Designing a minibinder against a sponge TRAF6-like protein

A phenylalanine juts from a helix of the target, with a lysine and an arginine beside it and a proline and a tryptophan on the neighbouring strand. This is the site on the TNF receptor-associated factor 6-like protein of Dysidea avara that a 64-residue helical minibinder is modelled against. All structures and outcomes here are computed predictions, with no measured affinity behind them.

Target sequence: MPGHKVYPVDGGEVRDGLTCTYCKLMLKDPVQTSETGLRLCRECFYKARSDPSYTDEFDPNDEIWPDFAVKREIANLTVKCENYQAGCDWAGLFKDLMKHLDDCQFKVIVCENLGCGERVLLSELEVHLKEECLHRQVECKDCGKKMSFIELQEHTELCPNAPKVCENCKKKVPASEKPPQY

Starting binder: SERMREALKELMKDMSEEEKRAFWDAMFAQEDINDELTELFLQGTDEADYQFLKVFVAWWEANR

Predicted complex (target, then binder):
């Protein structure tokens, strides 16, 4: 949905003058239709144009103009971070929210290591990547090969340079003198 | 602003619907990242809004 879901600090709802007639959310890129006077998100204007079921006095041939006054009013709303339920205490002007969201430590992200896919808080990502992710890149201390952590667990049985105890003499020998294990 | 609307009507009369959509997409994108346009936007006067349009159109025509 193109409009913004917002959380005003006072817990109230966004007034009707700041909401999109099509998506019913706070206006994103506010425009006003020239002849019919509808308030729409820019993207919602084009969606309404292609939507044969949307007939709320909408004229698909109407022109649009940017609504800078509405955009300024929205920019100055006092809002909470969208991650407030996860514990984020940030509140401020809507215009500053996007910058906060770039660095919000309560943002949930998906680990980018191939095969992981874990959803973690941004604040916990460093620990995840260093200590918890089974797919983090690590290096075999015996041969220097780089692989994922989960691959390393299997590799230690098969590494040609891993020390092994010879059954006959009880001395450590390179793994290459033992048959591969599967 | 009537002055801004008049200028836009003249500019856009020869644009296809696809070009009009691209024009608006670019305008909202530039407003967010262009310091001169942001300063004009924040002034909030009819003259500043008209100057915003002129600066954007110059950019748009140079980058078509």
């Amino acid at each position: 949905m193109p409009g913004h879901k917002v959380y005003p600090v006072d817990g109230g709802e966004v007034r009707d003058g700041l909401t999109c007639t099509y998506c019913k959310l706070m206006l994103k890129d506010p425009v006003q239709t020239s002849e019919t006077g509808l308030r729409l998100c820019r993207e919602c204007f084009y969606k309404a144009r292609s939507d044969p079921s949307y007939t709320d006095e909408f004229d698909p041939n109407d022109e649009i103009w940017p609504d800078f006054a509405v955009k300024r009013e929205i920019a100055n709303l006092t809002v909470k971070c969208e991650n407030y339920q996860a514990g984020c205490d940030w509140a401020g002007l809507f215009k500053d929210l996007m910058k906060h969201l770039d660095d919000c430590q309560f943002k949930v992200i998906v680990c980018e290591n191939l095969g992981c896919g874990e959803r973690v808080l941004l604040s916990e990502l460093e620990v995840h990547l260093k200590e918890e992710c089974l797919h983090r890149q690590v290096e075999c201390k015996d041969c220097g090969k780089k692989m994922s952590f989960i691959e390393l667990q299997e590799h230690t049985e098969l590494c040609p340079n891993a020390p092994k105890v010879c059954e006959n003499c009880k001395k450590k020998v390179p793994a290459s003198e033992k048959p591969p294990q599967y | 602003s009537e002055r801004m609307r008049e200028a836009l009507k003249e500019l856009m009369k020869d644009m296809s619907e696809e070009e009009k959509r691209a024009f608006w997409d670019a305008m909202f994108a530039q407003e967010d990242i262009n310091d001169e346009l942001t300063e004009l936007f924040l002034q909030g006067t009819d003259e500043a809004d008209y100057q915003f349009l002129k600066v954007f159109v110059a950019w748009w025509e140079a980058n078509r």

Each trial is compared with the baseline, the best design up to that point. Substitutions are always in the binder.

Trial 1 is F28V/D49L. Binder F28 rests against target D29, P30, V31, R42 and P66, while binder D49 touches target F68 and forms a salt bridge with R72. The modelled interface deteriorates sharply. No reliable pose emerges, so there are no new contacts to read. Losing a broad aromatic contact and a charge pair could each hurt, and this trial cannot separate them.

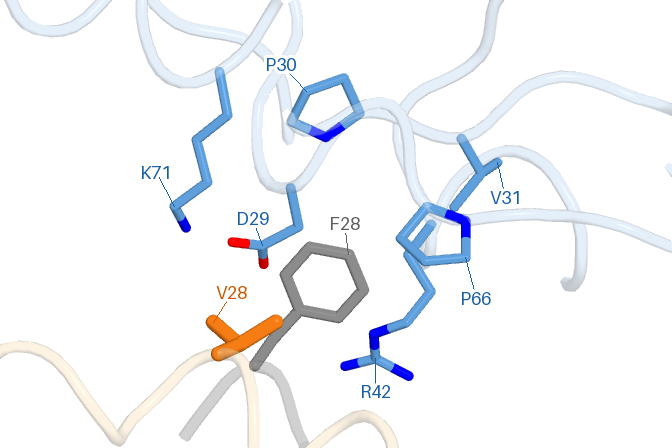
F28V near target D29, P30, V31, R42, P66 and K71, with the old side chain gray, the new one orange and target residues blue. Only one of the repeated predictions is pictured each time, with dashes for its possible hydrogen bonds; some don't hold up in repeat predictions, and the text doesn't count them.

Trial 2 makes L42E in the binder's third helix, where the leucine has no steady target contact. The modelled interface improves, and L42E joins the baseline. The glutamate makes no steady contact either, so the contacts leave the gain unexplained.

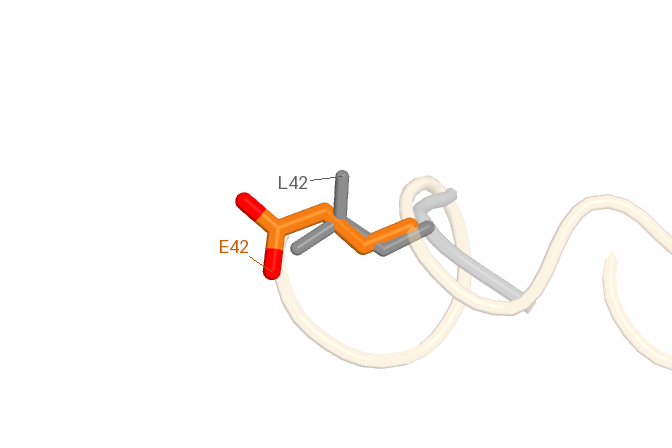
L42E, with no target residue close enough to draw.

Trial 3 combines K9R/M27L/D49E. Binder K9 lies on target W65, binder M27 on P66 and F68, and binder D49 pairs with R72. Together they make the modelled interface deteriorate. The new arginine pairs with target E63, while binder K20 loses that partner. The leucine keeps F68 but drops P66, and the glutamate retains the aspartate's contacts. Thinner packing or the longer acid may be responsible.

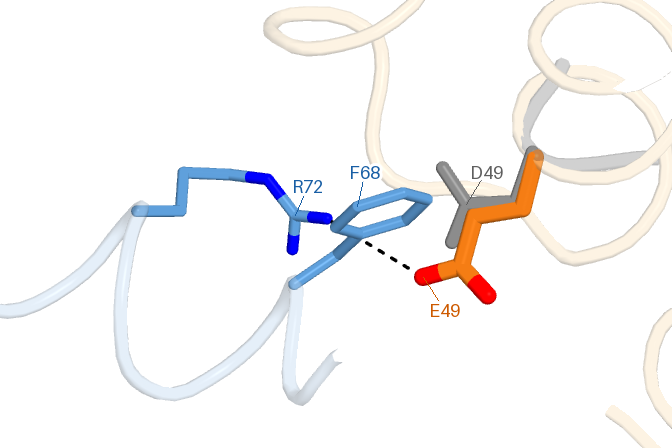
D49E with target F68 and R72.

Trial 4, D25N/D49S, neutralizes the binder acids that pair with target R42 and R72, respectively. A large deterioration of the modelled interface follows. The asparagine still hydrogen-bonds to target R42, but the serine holds no steady contact, and the salt bridges from binder K20 to E63 and binder E31 to K71 also disappear. Complete loss of contact makes the serine the likelier cause.

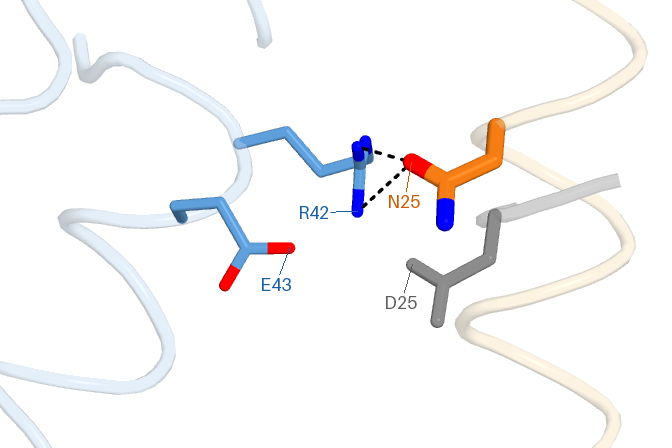
D25N with target R42 and E43.

Trial 5 is R21N alone, replacing an arginine that lies against target Y46. The modelled interface deteriorates. The asparagine hydrogen-bonds to target R42 instead, and binder K20 loses E63. A few packing contacts appear elsewhere, but they apparently do not make up for a side chain too short to cover the tyrosine.

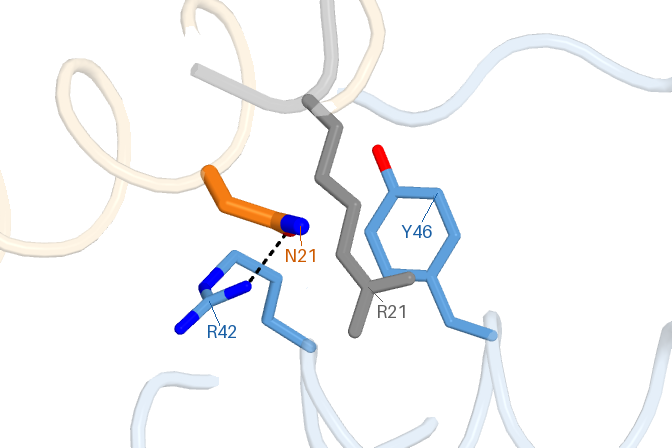
R21N with target R42 and Y46.

Trial 6 puts D49W at the binder position touching target F68 and R72. Here the modelled interface deteriorates severely. Tryptophan packs against target P66 and F68 but cannot form the R72 salt bridge. Since this is the only substitution, it suggests that a small acid serves this spot far better than extra hydrophobic bulk.

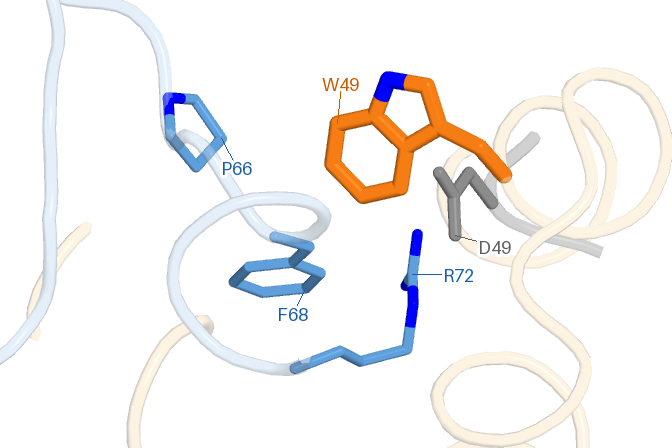
D49W with target P66, F68 and R72.

Trial 7 pairs F28I/E31D. Binder F28 covers the target patch around P30, and binder E31 both packs against and pairs with K71. The result is a deterioration of the modelled interface. Isoleucine reaches only target D29 and R42, aspartate keeps the salt bridge without the packing, and binder M27 comes off P66 and F68. The smaller side chains probably leave the second helix less well seated.

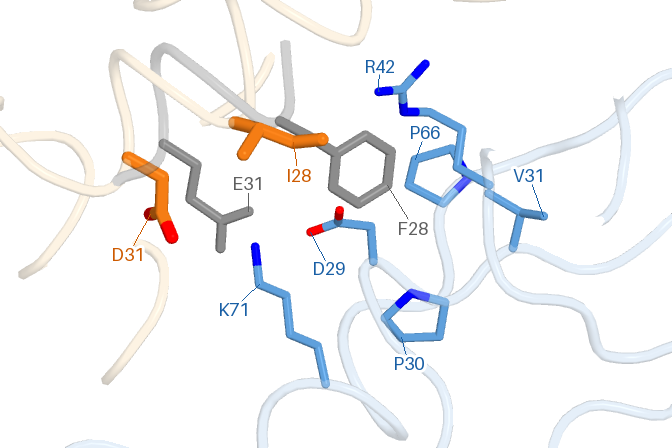
F28I/E31D with target D29, P30, V31, R42, P66 and K71.

Trial 8 tests F41M. Binder F41 packs against target F68, K71 and R72, and has a backbone hydrogen bond to R72. The modelled interface holds about steady, and the baseline keeps its phenylalanine. Methionine preserves all these contacts, so a long, flexible hydrophobe seems able to stand in for the ring.

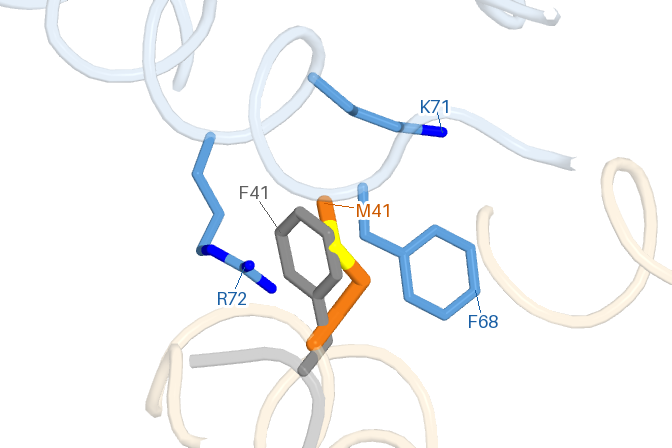
F41M with target F68, K71 and R72.

Trial 9 makes F41D, at the same contact with target F68, K71 and R72. With this substitution the modelled interface deteriorates. Aspartate only grazes those residues, and binder F28 loses P30. Despite the positive charges nearby, the position appears to need packing against the ring and the aliphatic stems of the lysine and arginine.

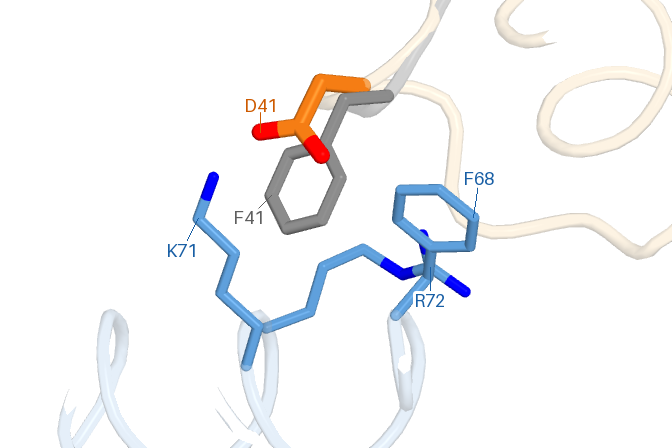
F41D with target F68, K71 and R72.

Trial 10 is R5N/E17Q/R21K. Binder R5 touches target W65, binder E17 pairs with target R49 while sitting near the like-charged E63, and binder R21 lies on Y46. Little changes in the modelled interface, and the baseline stays. Asparagine still touches W65, glutamine hydrogen-bonds to target R49, and lysine covers Y46. Compared with R21N, this suggests that side-chain length matters beside the tyrosine.

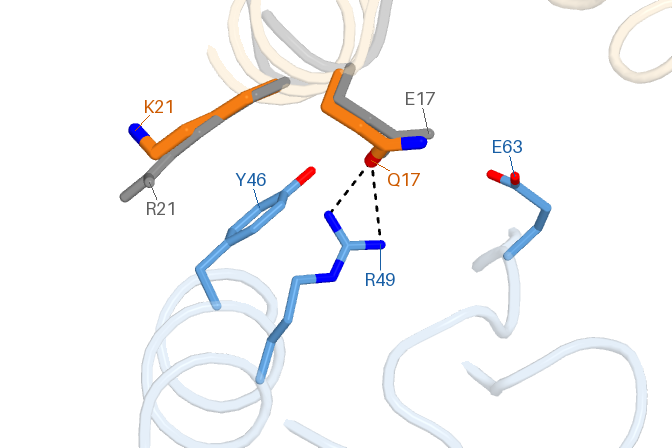
E17Q/R21K with target Y46, R49 and E63.

Trial 11 brings K9R/E17D/D25N, at binder positions contacting target W65, R49 and R42, respectively. The modelled interface is essentially unchanged, so none is adopted. Arginine stays on W65, aspartate keeps the salt bridge, and asparagine both hydrogen-bonds to and packs against target R42. That D25N is tolerated here points further toward D49S as the problem in trial 4.

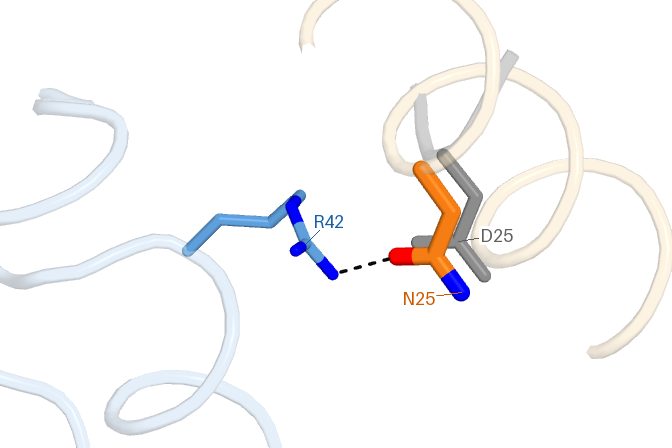
D25N with target R42.

Trial 12, F41S/D49Q/F52L, changes binder residues that all touch target F68, with F41 also reaching K71 and R72, and D49 pairing with R72. The modelled interface deteriorates greatly. Serine and leucine still meet F68 and glutamine just brushes it, but none engages R72. Releasing that arginine while thinning the cover over F68 is the likely cost.

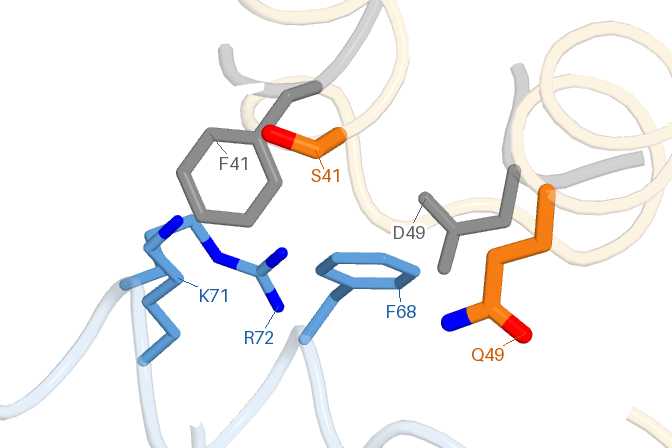
F41S/D49Q with target F68, K71 and R72.

Trial 13 is R5V/D25A/F41L. Binder R5 touches target W65, binder D25 pairs with R42, and binder F41 covers F68, K71 and R72. The deterioration in the modelled interface is large, and the binder cannot be placed with confidence. Alanine cannot offer the hydrogen bond that asparagine did, and branched leucine may fit less well than methionine, but no single cause is isolated.

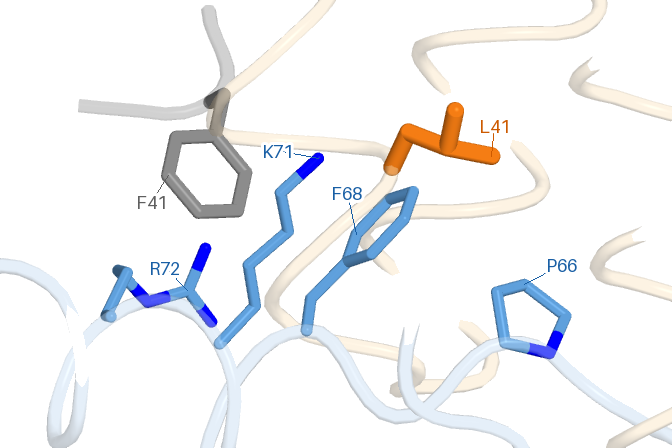
F41L with target P66, F68, K71 and R72, the variant overlaid on the earlier design's pose.

Trial 14 combines E31Q/F41S, at the binder glutamate paired with target K71 and the ring covering F68, K71 and R72. The modelled interface deteriorates. Glutamine packs against K71 without a salt bridge, and serine hardly reaches R72. The lost packing echoes F41D, though the missing charge may contribute.

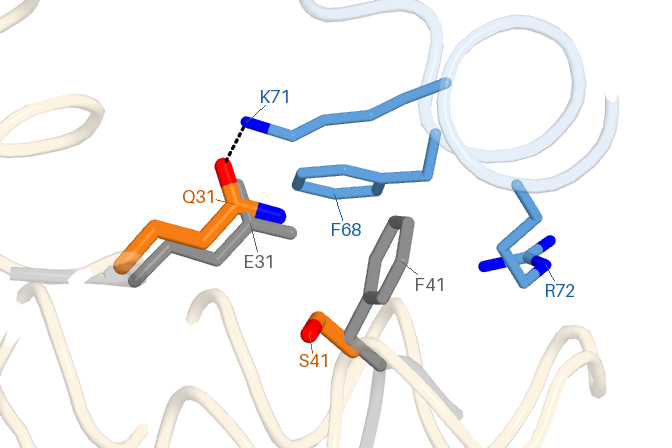
E31Q/F41S with target F68, K71 and R72.

Trial 15 is M12F/E31I/D35P. Binder M12 and D35 have no steady target contact, while binder E31 packs against and pairs with K71. This set improves the modelled interface, and all three enter the baseline. Isoleucine gives up the salt bridge but packs against both F68 and K71, phenylalanine grazes target E63, and proline stays clear of the target. Binder F28 also gains K71, and binder D25 packs against R42. A wider hydrophobic patch is a plausible reason, although the proline might help by stiffening the third helix near its start.

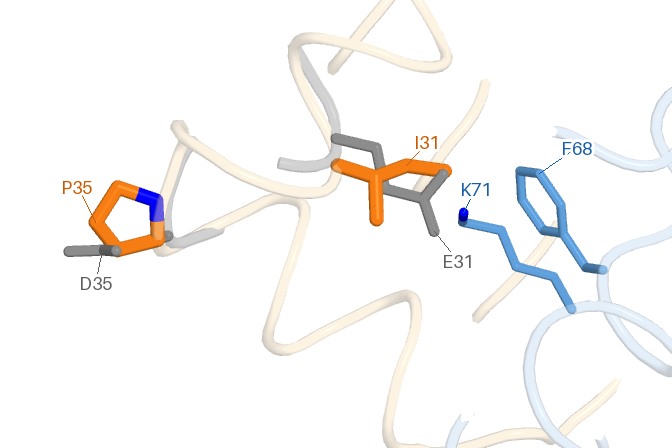
E31I/D35P with target F68 and K71.

Trial 16 makes D32E, lengthening a binder acid with no steady target contact. The modelled interface stays much as it was, and so does the baseline. Glutamate reaches target K71 and forms a salt bridge, which alone seems to add little, perhaps because water competes for exposed charges.

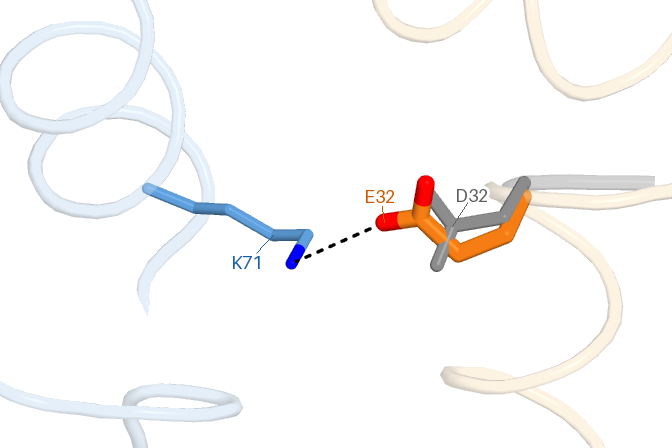
D32E with target K71.

Trial 17 is W24L/D32E. In the baseline, binder W24 packs against target R42, I64 and P66, and binder D32 makes no steady contact. The modelled interface improves, and both are kept. Leucine retains I64 and P66, and glutamate again pairs with K71. Binder L8 gains P66, binder F12 gains W65, and binder E42 pairs with target K95, while binder K20 loses E63. Since D32E alone changed little, W24L probably drives the gain, alone or with it, perhaps by letting the first helix settle closer.

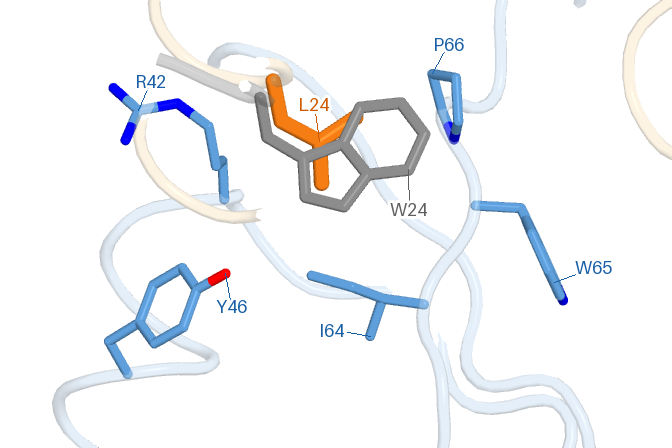
W24L with target R42, Y46, I64, W65 and P66.

The best design overall carries M12F/W24L/E31I/D32E/D35P/L42E. Its modelled interface is confidently placed and greatly improved over the start.

Final binder: SERMREALKELFKDMSEEEKRAFLDAMFAQIEINPELTELFEQGTDEADYQFLKVFVAWWEANR

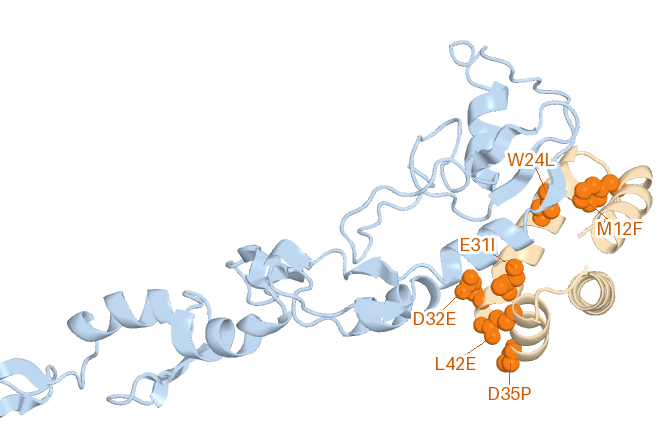
The final complex, with the target pale blue, the binder pale orange and side chains that differ from the start as orange spheres.

The predictions favor a binder that surrounds target F68 with hydrophobic side chains and holds R72 with a short acid. That means aspartate at binder position 49 and phenylalanine or methionine at 41, supported by binder M27, I31 and F52. They also favor keeping the ring at binder position 28 over target P30 and V31, although it was never changed alone. Binder position 24 appears to suit leucine against target I64 and P66, with the first helix lying along W65.

Around the edge, the predictions favor a long side chain at binder position 21 for target Y46, and acids or amides at binder positions 17 and 25 for target R49 and R42. Glutamate is preferred to leucine at binder position 42. They argue against replacing binder D49, putting small polar residues at 41, shrinking 28 or 21, or trading away packing just to gain a polar contact.